Student: The target is the Era-type G domain of GTPase Era from Buchnera aphidicola subsp. Acyrthosiphon pisum.

Target sequence: YCGHVIIVGKANVGKSTLLNNIIGKKISIVSRKKNTTQSNITGIKTEDNYQSIYIDTPGVVFDKNNNQMKHHKNNFYQTTQIATLIIFIIDRIDWTIHDEIILNEIKKTKIPILIIINKIDKISNKIILLPFINFLKKKIDFIEILPISAKKISNLILLKNIIKSYLPE

Starting nanobody: QVQLQESGGGLVQAGGSLRLSCAASGYTLSNSNTAWYRQAPGKEREFVAAILLFGNIFYADSVKGRFTISRDNAKNTVYLQMNSLKPEDTAVYYCAADDLGDADDPDYWGQGTQVTVSS

Folding the sequences together gives this model.
Amino acid sequence: YCGHVIIVGKANVGKSTLLNNIIGKKISIVSRKKNTTQSNITGIKTEDNYQSIYIDTPGVVFDKNNNQMKHHKNNFYQTTQIATLIIFIIDRIDWTIHDEIILNEIKKTKIPILIIINKIDKISNKIILLPFINFLKKKIDFIEILPISAKKISNLILLKNIIKSYLPE
Amino acid sequence: QVQLQESGGGLVQAGGSLRLSCAASGYTLSNSNTAWYRQAPGKEREFVAAILLFGNIFYADSVKGRFTISRDNAKNTVYLQMNSLKPEDTAVYYCAADDLGDADDPDYWGQGTQVTVSS
Repeated sequence: YCGHVIIVGKANVGKSTLLNNIIGKKISIVSRKKNTTQSNITGIKTEDNYQSIYIDTPGVVFDKNNNQMKHHKNNFYQTTQIATLIIFIIDRIDWTIHDEIILNEIKKTKIPILIIINKIDKISNKIILLPFINFLKKKIDFIEILPISAKKISNLILLKNIIKSYLPE
Repeated sequence: QVQLQESGGGLVQAGGSLRLSCAASGYTLSNSNTAWYRQAPGKEREFVAAILLFGNIFYADSVKGRFTISRDNAKNTVYLQMNSLKPEDTAVYYCAADDLGDADDPDYWGQGTQVTVSS
């Protein structure tokens, strides 16, 4: 089993921390060249007969000048030709214009979307998580939503098993 | 106070069946992701099966086709039906749940129930 998994989320959402937790301490990083050809591959996890290739798309995070955004958008579209899962990482319940921009780009694909609500241990309003999940359900079709924190280790194990289910032979 | 109580473990011969129950008090399982895990002596805790908030079900490869997870919202209980049991299924089985209504709490774990499969 081998497949490509697209990781999207606004800056400082905790993508690197989550990927390190998913991949563990044995991260395989593809070498990058200094010229304009950029590799989006952030990591490769191999476990038994499963291999997941994680692709970070920072170009979904936009800047004013659009030069970096245009380059990253082209890489994103190429990646959508081979990816079987999109992981959309949201910072707690902090839904911003950057999240809306990412949402609108990933909606255009037909790739299954898994939503991660990261840093839930830092949410100060304890009762708003379920209403926020219902808000997201109205905005986009997703296969599942997982809240994640350092204290929710069982959901990390569950996340890994959900990812495996979206890796083609 | 949130509590998960597993039951239904025991000694069974290979090829037999057991049904585990995870009953919750202090919160509603239909508002949570619920999963079964197991731990054999000297090994790390491993994923067995999950039933998620919107009803999606996932199994570990080692139990797929033999185990069935289900949820009874009226009884606030999640079940694990274990068929065609093998000696390698011997472990302490734990229920774990996320209370999505309380984001500050850690994962809730039951105390575990022993399953022993003899040859």

Tutor: All structures and outcomes here are computed predictions, not measurements.

Student: How does the mutant F54L+D107W fare?

Tutor: The binder's F54, in CDR2, rests against target I133 and F142. Its D107, in CDR3, forms a salt bridge with target K152 and hydrogen bonds with I153 and S154. The pair is predicted to be neutral, so the start remains the parent sequence, the best design so far. The pose shifts: L54 meets target F142, E144 and I145, and W107 meets S154, N155 and L158. These contacts may offset the lost salt bridges from binder D98 and D107 to target K152.

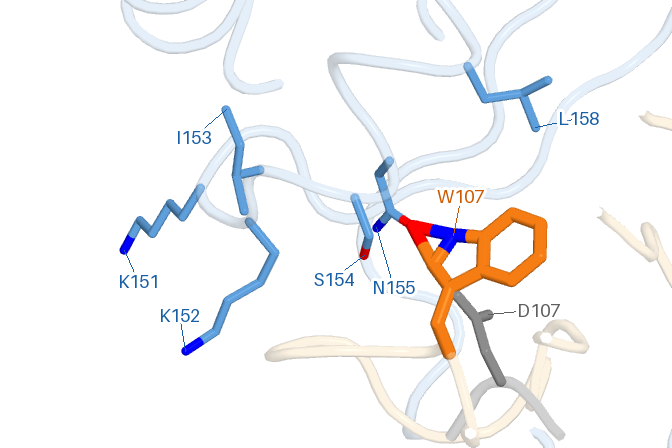
D107W is shown with the old side chain gray, the new one orange, and target residues including K152, S154 and N155 blue. Throughout, dashed lines are the polar contacts of just the one model drawn; only those that persist from model to model count as bonds in the text.

Student: What about L52N, in CDR2?

Tutor: L52 lies against target E144 and L158. This mutant ranks lower, and no reliable binding pose emerges. Asparagine is close to leucine in size, but its polar amide is probably a poor partner for the target's hydrophobic L158.

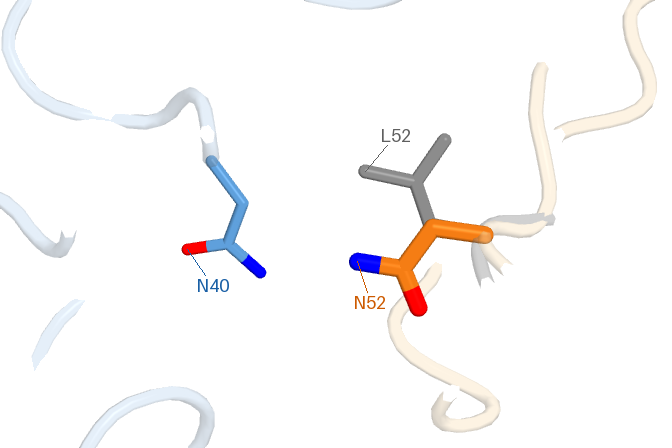
L52N is shown near target N40, with the old binder overlaid on the new pose.

Student: In CDR1, N31 touches target L130. What does N31M do?

Tutor: It is predicted to be deleterious. Methionine might seem a natural neighbor for leucine, but the binder cannot be placed with confidence, so the contacts offer no explanation.

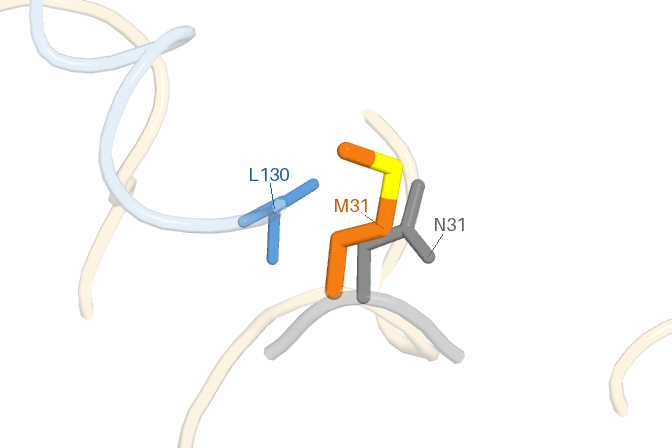
N31M is shown with target L130.

Student: And L52V+D102W?

Tutor: L52 contacts target E144 and L158, while D102, in CDR3, only grazes target K126. The mutant ranks lower and lacks a dependable pose. Valine may be too short to fill leucine's place, or tryptophan too bulky, but their effects cannot be separated.

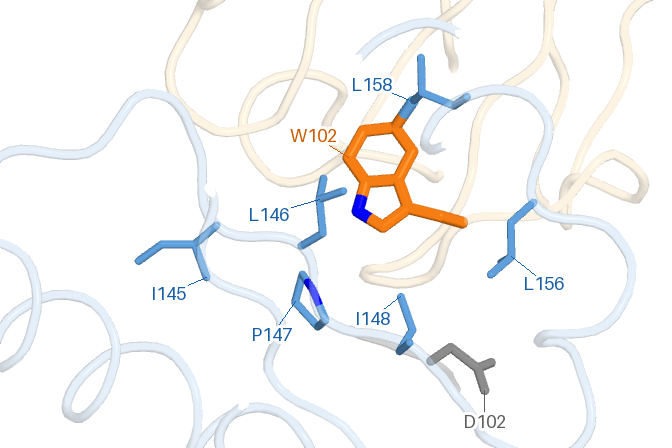
D102W is shown near target L146, P147 and L158, with the old binder overlaid on the new pose.

Student: What happens with F54L alone?

Tutor: It replaces the ring lying against target I133 and F142. This mutant ranks higher and becomes the parent sequence. L54 contacts target K137, F142 and E144, and its backbone hydrogen-bonds to E144. Binder N56 also settles against that glutamate. A smaller, still hydrophobic side chain may let CDR2 sit closer to the target's strand. By comparison, D107W appears to cancel this benefit in the earlier pair.

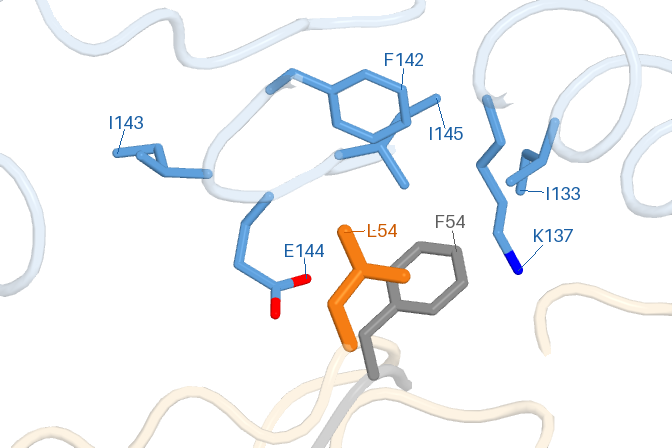
F54L is shown with target I133, K137, F142 and E144.

Student: A103, in CDR3, only brushes target L129 and K152. How does A103P compare?

Tutor: It ranks slightly lower. Proline reaches target N125 and K126, but binder N56 no longer nestles against target E144, nor binder D61 against target Y50. Stiffening the loop may gain local contact at the expense of fit elsewhere.

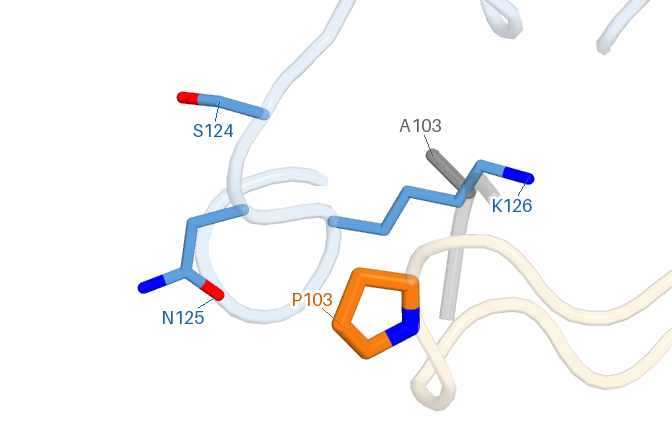
A103P is shown near target S124, N125 and K126, with the old binder overlaid on the new pose.

Student: What is predicted for N56R?

Tutor: N56, in CDR2, hydrogen-bonds to target E144 and the backbone of I143. The edit is predicted to be strongly deleterious, leaving no trustworthy pose. Arginine could in principle pair with glutamate, but it is probably too long to reproduce the short amide's bonds.

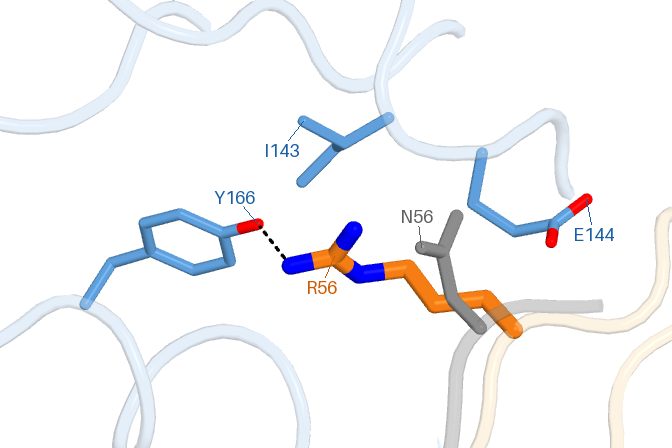
N56R is shown with target I143, E144 and Y166.

Student: And G101I, in CDR3?

Tutor: G101 makes only faint contact with target I127 and L130. The mutant ranks lower, and its placement is uncertain. Despite those hydrophobic neighbors, the loop may need glycine's small size or backbone freedom.

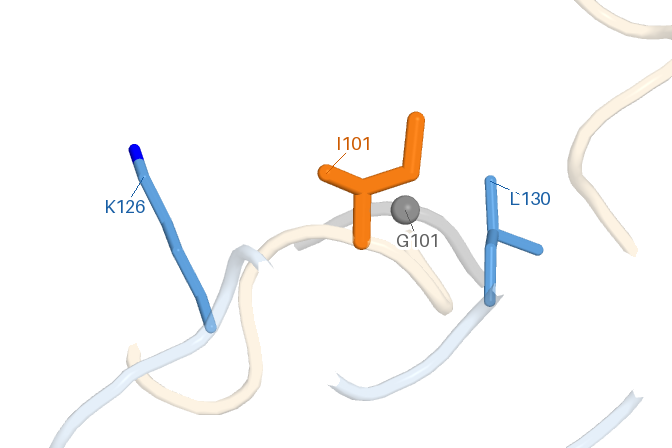
G101I is shown with target K126 and L130.

Student: Back in CDR2, how does L54H do?

Tutor: L54 sits among target K137, F142 and E144. Histidine ranks far lower, with no convincing pose. It is more polar than either leucine or phenylalanine, which suggests that the patch around target F142 prefers a nonpolar partner.

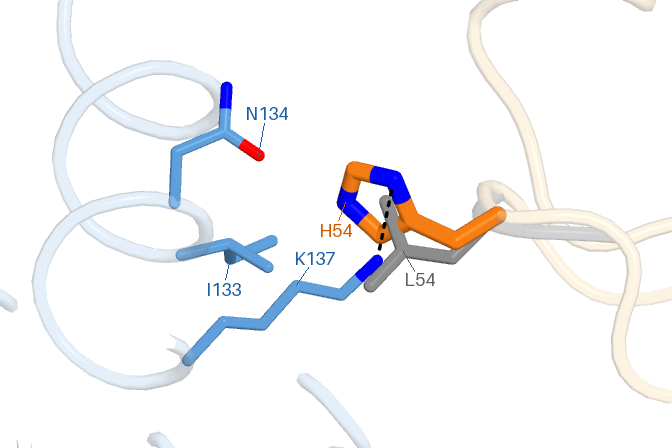
L54H is shown near target I133, N134 and K137, with the old binder overlaid on the new pose.

Student: D104, in CDR3, leans on target K126. What about D104Y?

Tutor: That edit is predicted to be deleterious, and the binding arrangement is unresolved. A small acidic residue plausibly suits the positively charged lysine better than a large neutral ring does.

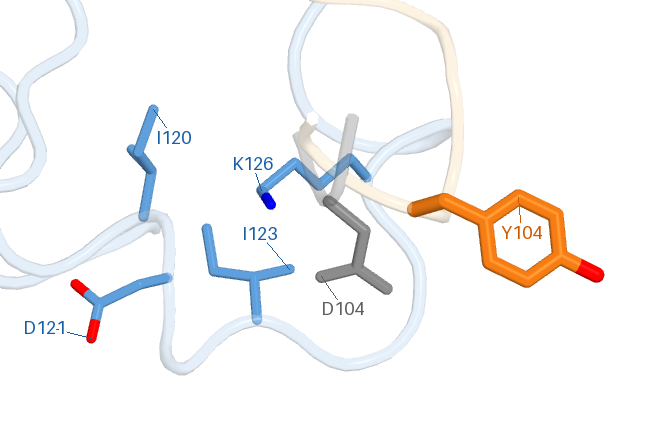
D104Y is shown with target I120, D121, I123 and K126.

Student: How does F58Y+D105S turn out?

Tutor: F58, in CDR2, lies along the target helix bearing I162, S165 and Y166. The backbone of D105, in CDR3, hydrogen-bonds to target K152. Together the edits are predicted to be beneficial, and both enter the parent sequence. Y58 stays against target I162 and S165 and adds a hydrogen bond to E144, while S105 only skims K152. Tyrosine's hydroxyl offers a plausible reason, adding a polar bond while preserving the ring, but neither edit can be credited alone.

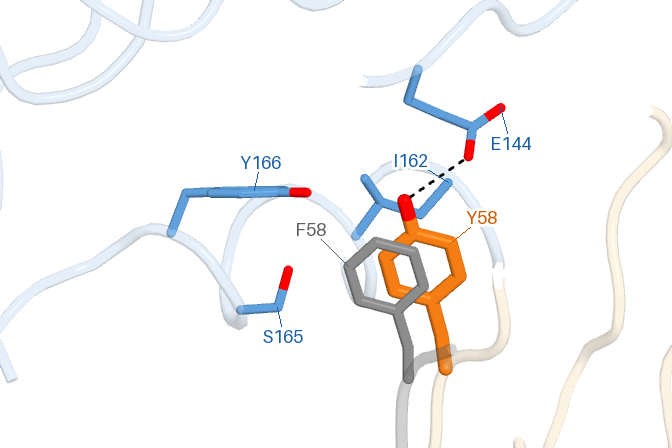
F58Y is shown with target E144, I162, S165 and Y166.

Student: What about Y58F+L100D?

Tutor: Y58 has that bond to target E144, and L100, in CDR3, rests on target P147. This mutant ranks far lower and cannot be positioned reliably. It removes the hydroxyl and puts a charge beside a nonpolar surface, where shedding water is costly. Either change could contribute.

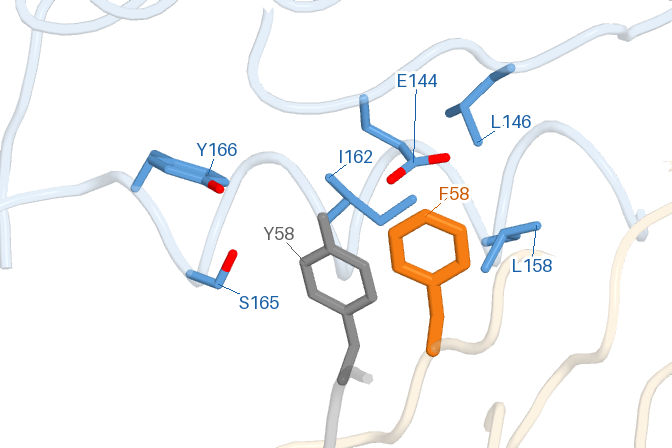
Y58F is shown with target E144, I162, S165 and Y166.

Student: How does A103P behave in the current parent sequence?

Tutor: Here A103 touches target D121. The edit is probably deleterious, though the prediction leaves some doubt. Proline meets target I120, K126 and L129, but hydrogen bonds disappear between binder Y37 and target S154, and between binder Y58 and target E144. Again, a local gain seems to disturb distant contacts.

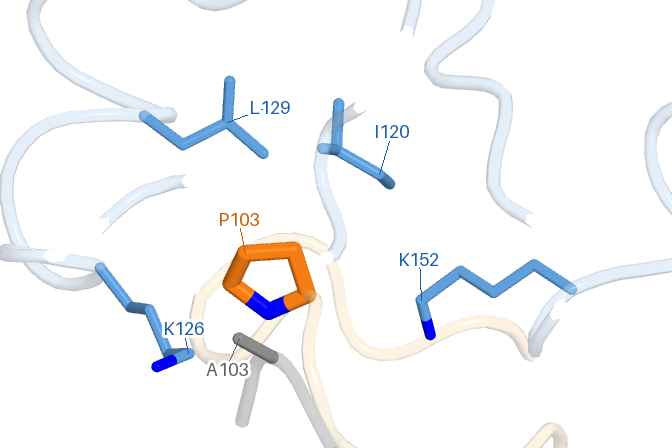
A103P is shown near target I120, K126 and L129, with the old binder overlaid on the new pose.

Student: And D98M+D99A, both in CDR3?

Tutor: D98 hydrogen-bonds to target N155, and the backbone of D99 to target K152. The pair is predicted to be strongly deleterious. M98 contacts target I120, P147, I148 and N155, while A99 hardly reaches K126. Binder Y58 also loses its bond to target E144. The added nonpolar contact apparently cannot replace the polar bonds, though each edit's share is unknown.

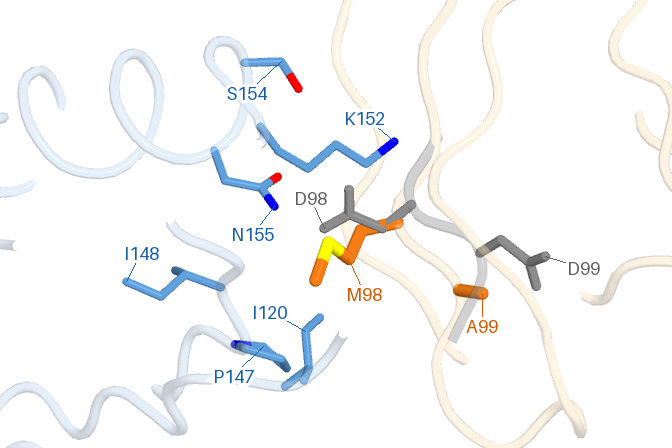
D98M+D99A is shown with target I120, P147, K152 and N155.

Student: L100 rests on target P147. What does L100I change?

Tutor: The ranking is about the same, so the parent sequence keeps leucine. Isoleucine touches target L129 and L130 as well as P147, but the bond from binder Y58 to target E144 is lost. A similarly sized hydrophobic residue seems acceptable, with gains and losses balancing.

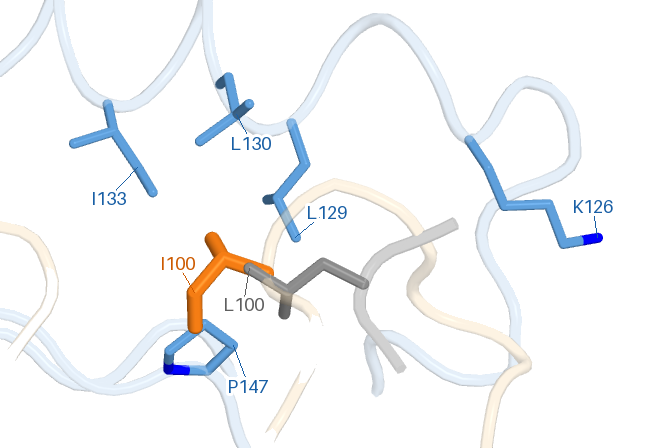
L100I is shown with target L129, L130 and P147.

Student: And L100V+S105D?

Tutor: L100 contacts target P147, while S105 lies at the fringe of target K152. This mutant is predicted to be neutral and is not carried forward. V100 meets target L129 and P147, and D105 only grazes K126 and K152. Valine probably preserves enough hydrophobic contact, and the restored acid forms no salt bridge.

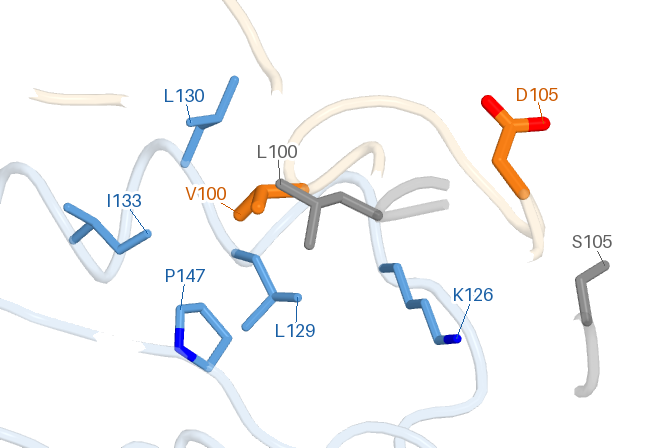
L100V+S105D is shown with target K126, L129 and P147.

Student: P106, in CDR3, has only glancing contact with target K152. How does P106N fare?

Tutor: It ranks higher and joins the parent sequence. N106 scarcely touches that lysine either, so local contacts do not explain the gain. Farther away, binder Y58 now lies against target Y166 and hydrogen-bonds to it. Releasing proline's backbone constraint might let the whole binder settle differently.

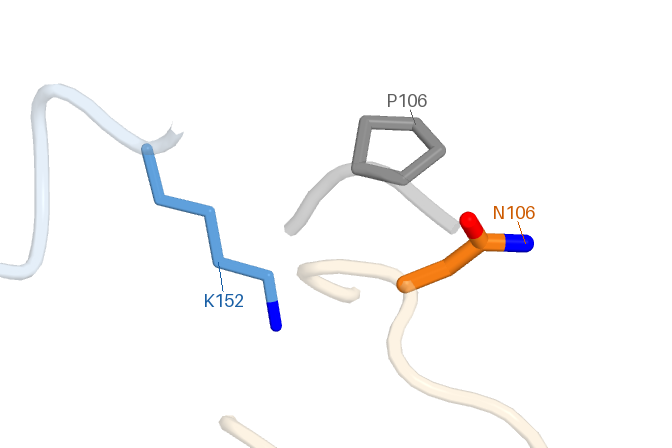
P106N is shown with target K152.

Student: What does L100W do?

Tutor: L100 now contacts target L129 and P147. Tryptophan ranks lower. It keeps both contacts and reaches target K126, but the binder's framework residue Y37 loses its hold on target S154 and I157. Given that isoleucine and valine appear tolerated, the large ring may be nudging the binder out of position.

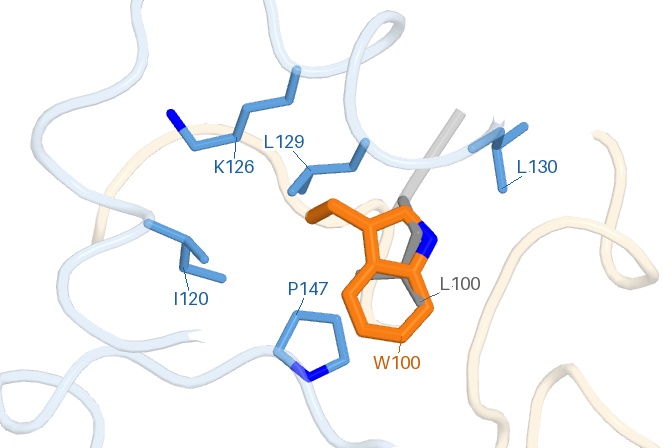
L100W is shown with target K126, L129 and P147.

Student: Which design is best overall?

Tutor: The one carrying F54L+F58Y+D105S+P106N. It ranks far higher than the start, and its interface is predicted with moderate confidence.

Its sequence: QVQLQESGGGLVQAGGSLRLSCAASGYTLSNSNTAWYRQAPGKEREFVAAILLLGNIYYADSVKGRFTISRDNAKNTVYLQMNSLKPEDTAVYYCAADDLGDADSNDYWGQGTQVTVSS

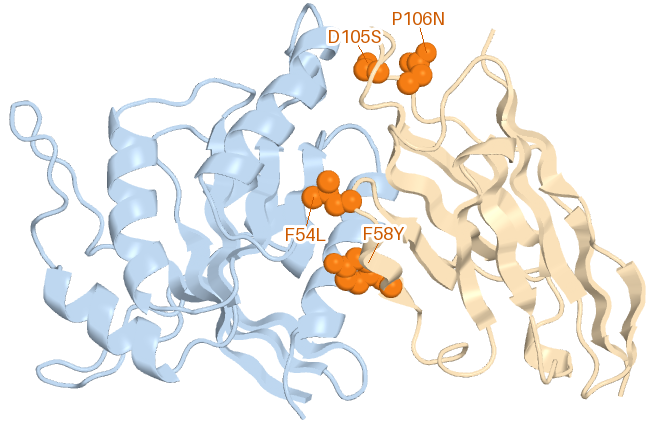
The whole final complex is shown with the target pale blue, the binder pale orange, and side chains that differ from the start as orange spheres.

Student: So what does this target want from a binder?

Tutor: In CDR2, the predictions favor leucine at 52, against target L158, and at 54, against target F142. They also favor precise hydrogen bonding around target E144, supplied by the binder's short amide N56 and by Y58, whose ring covers the helix at target I162 to Y166.

In CDR3, they favor a medium-sized aliphatic residue at 100, against target L129 and P147, and asparagine over proline at 106. The best design keeps the acids D98 and D107 facing target K152, S154 and N155. The framework contributes too, with Y37 and W109 at target S154, F47 at target L158, and D61 at target Y50.

The predictions argue against polar replacements at binder positions 52 and 54, larger side chains at 31, 56, 101 and 104, tryptophan at 100 and probably proline at 103. Extra contact in CDR3 tends to bring no predicted benefit when it loosens the binder's hold around target E144 or S154.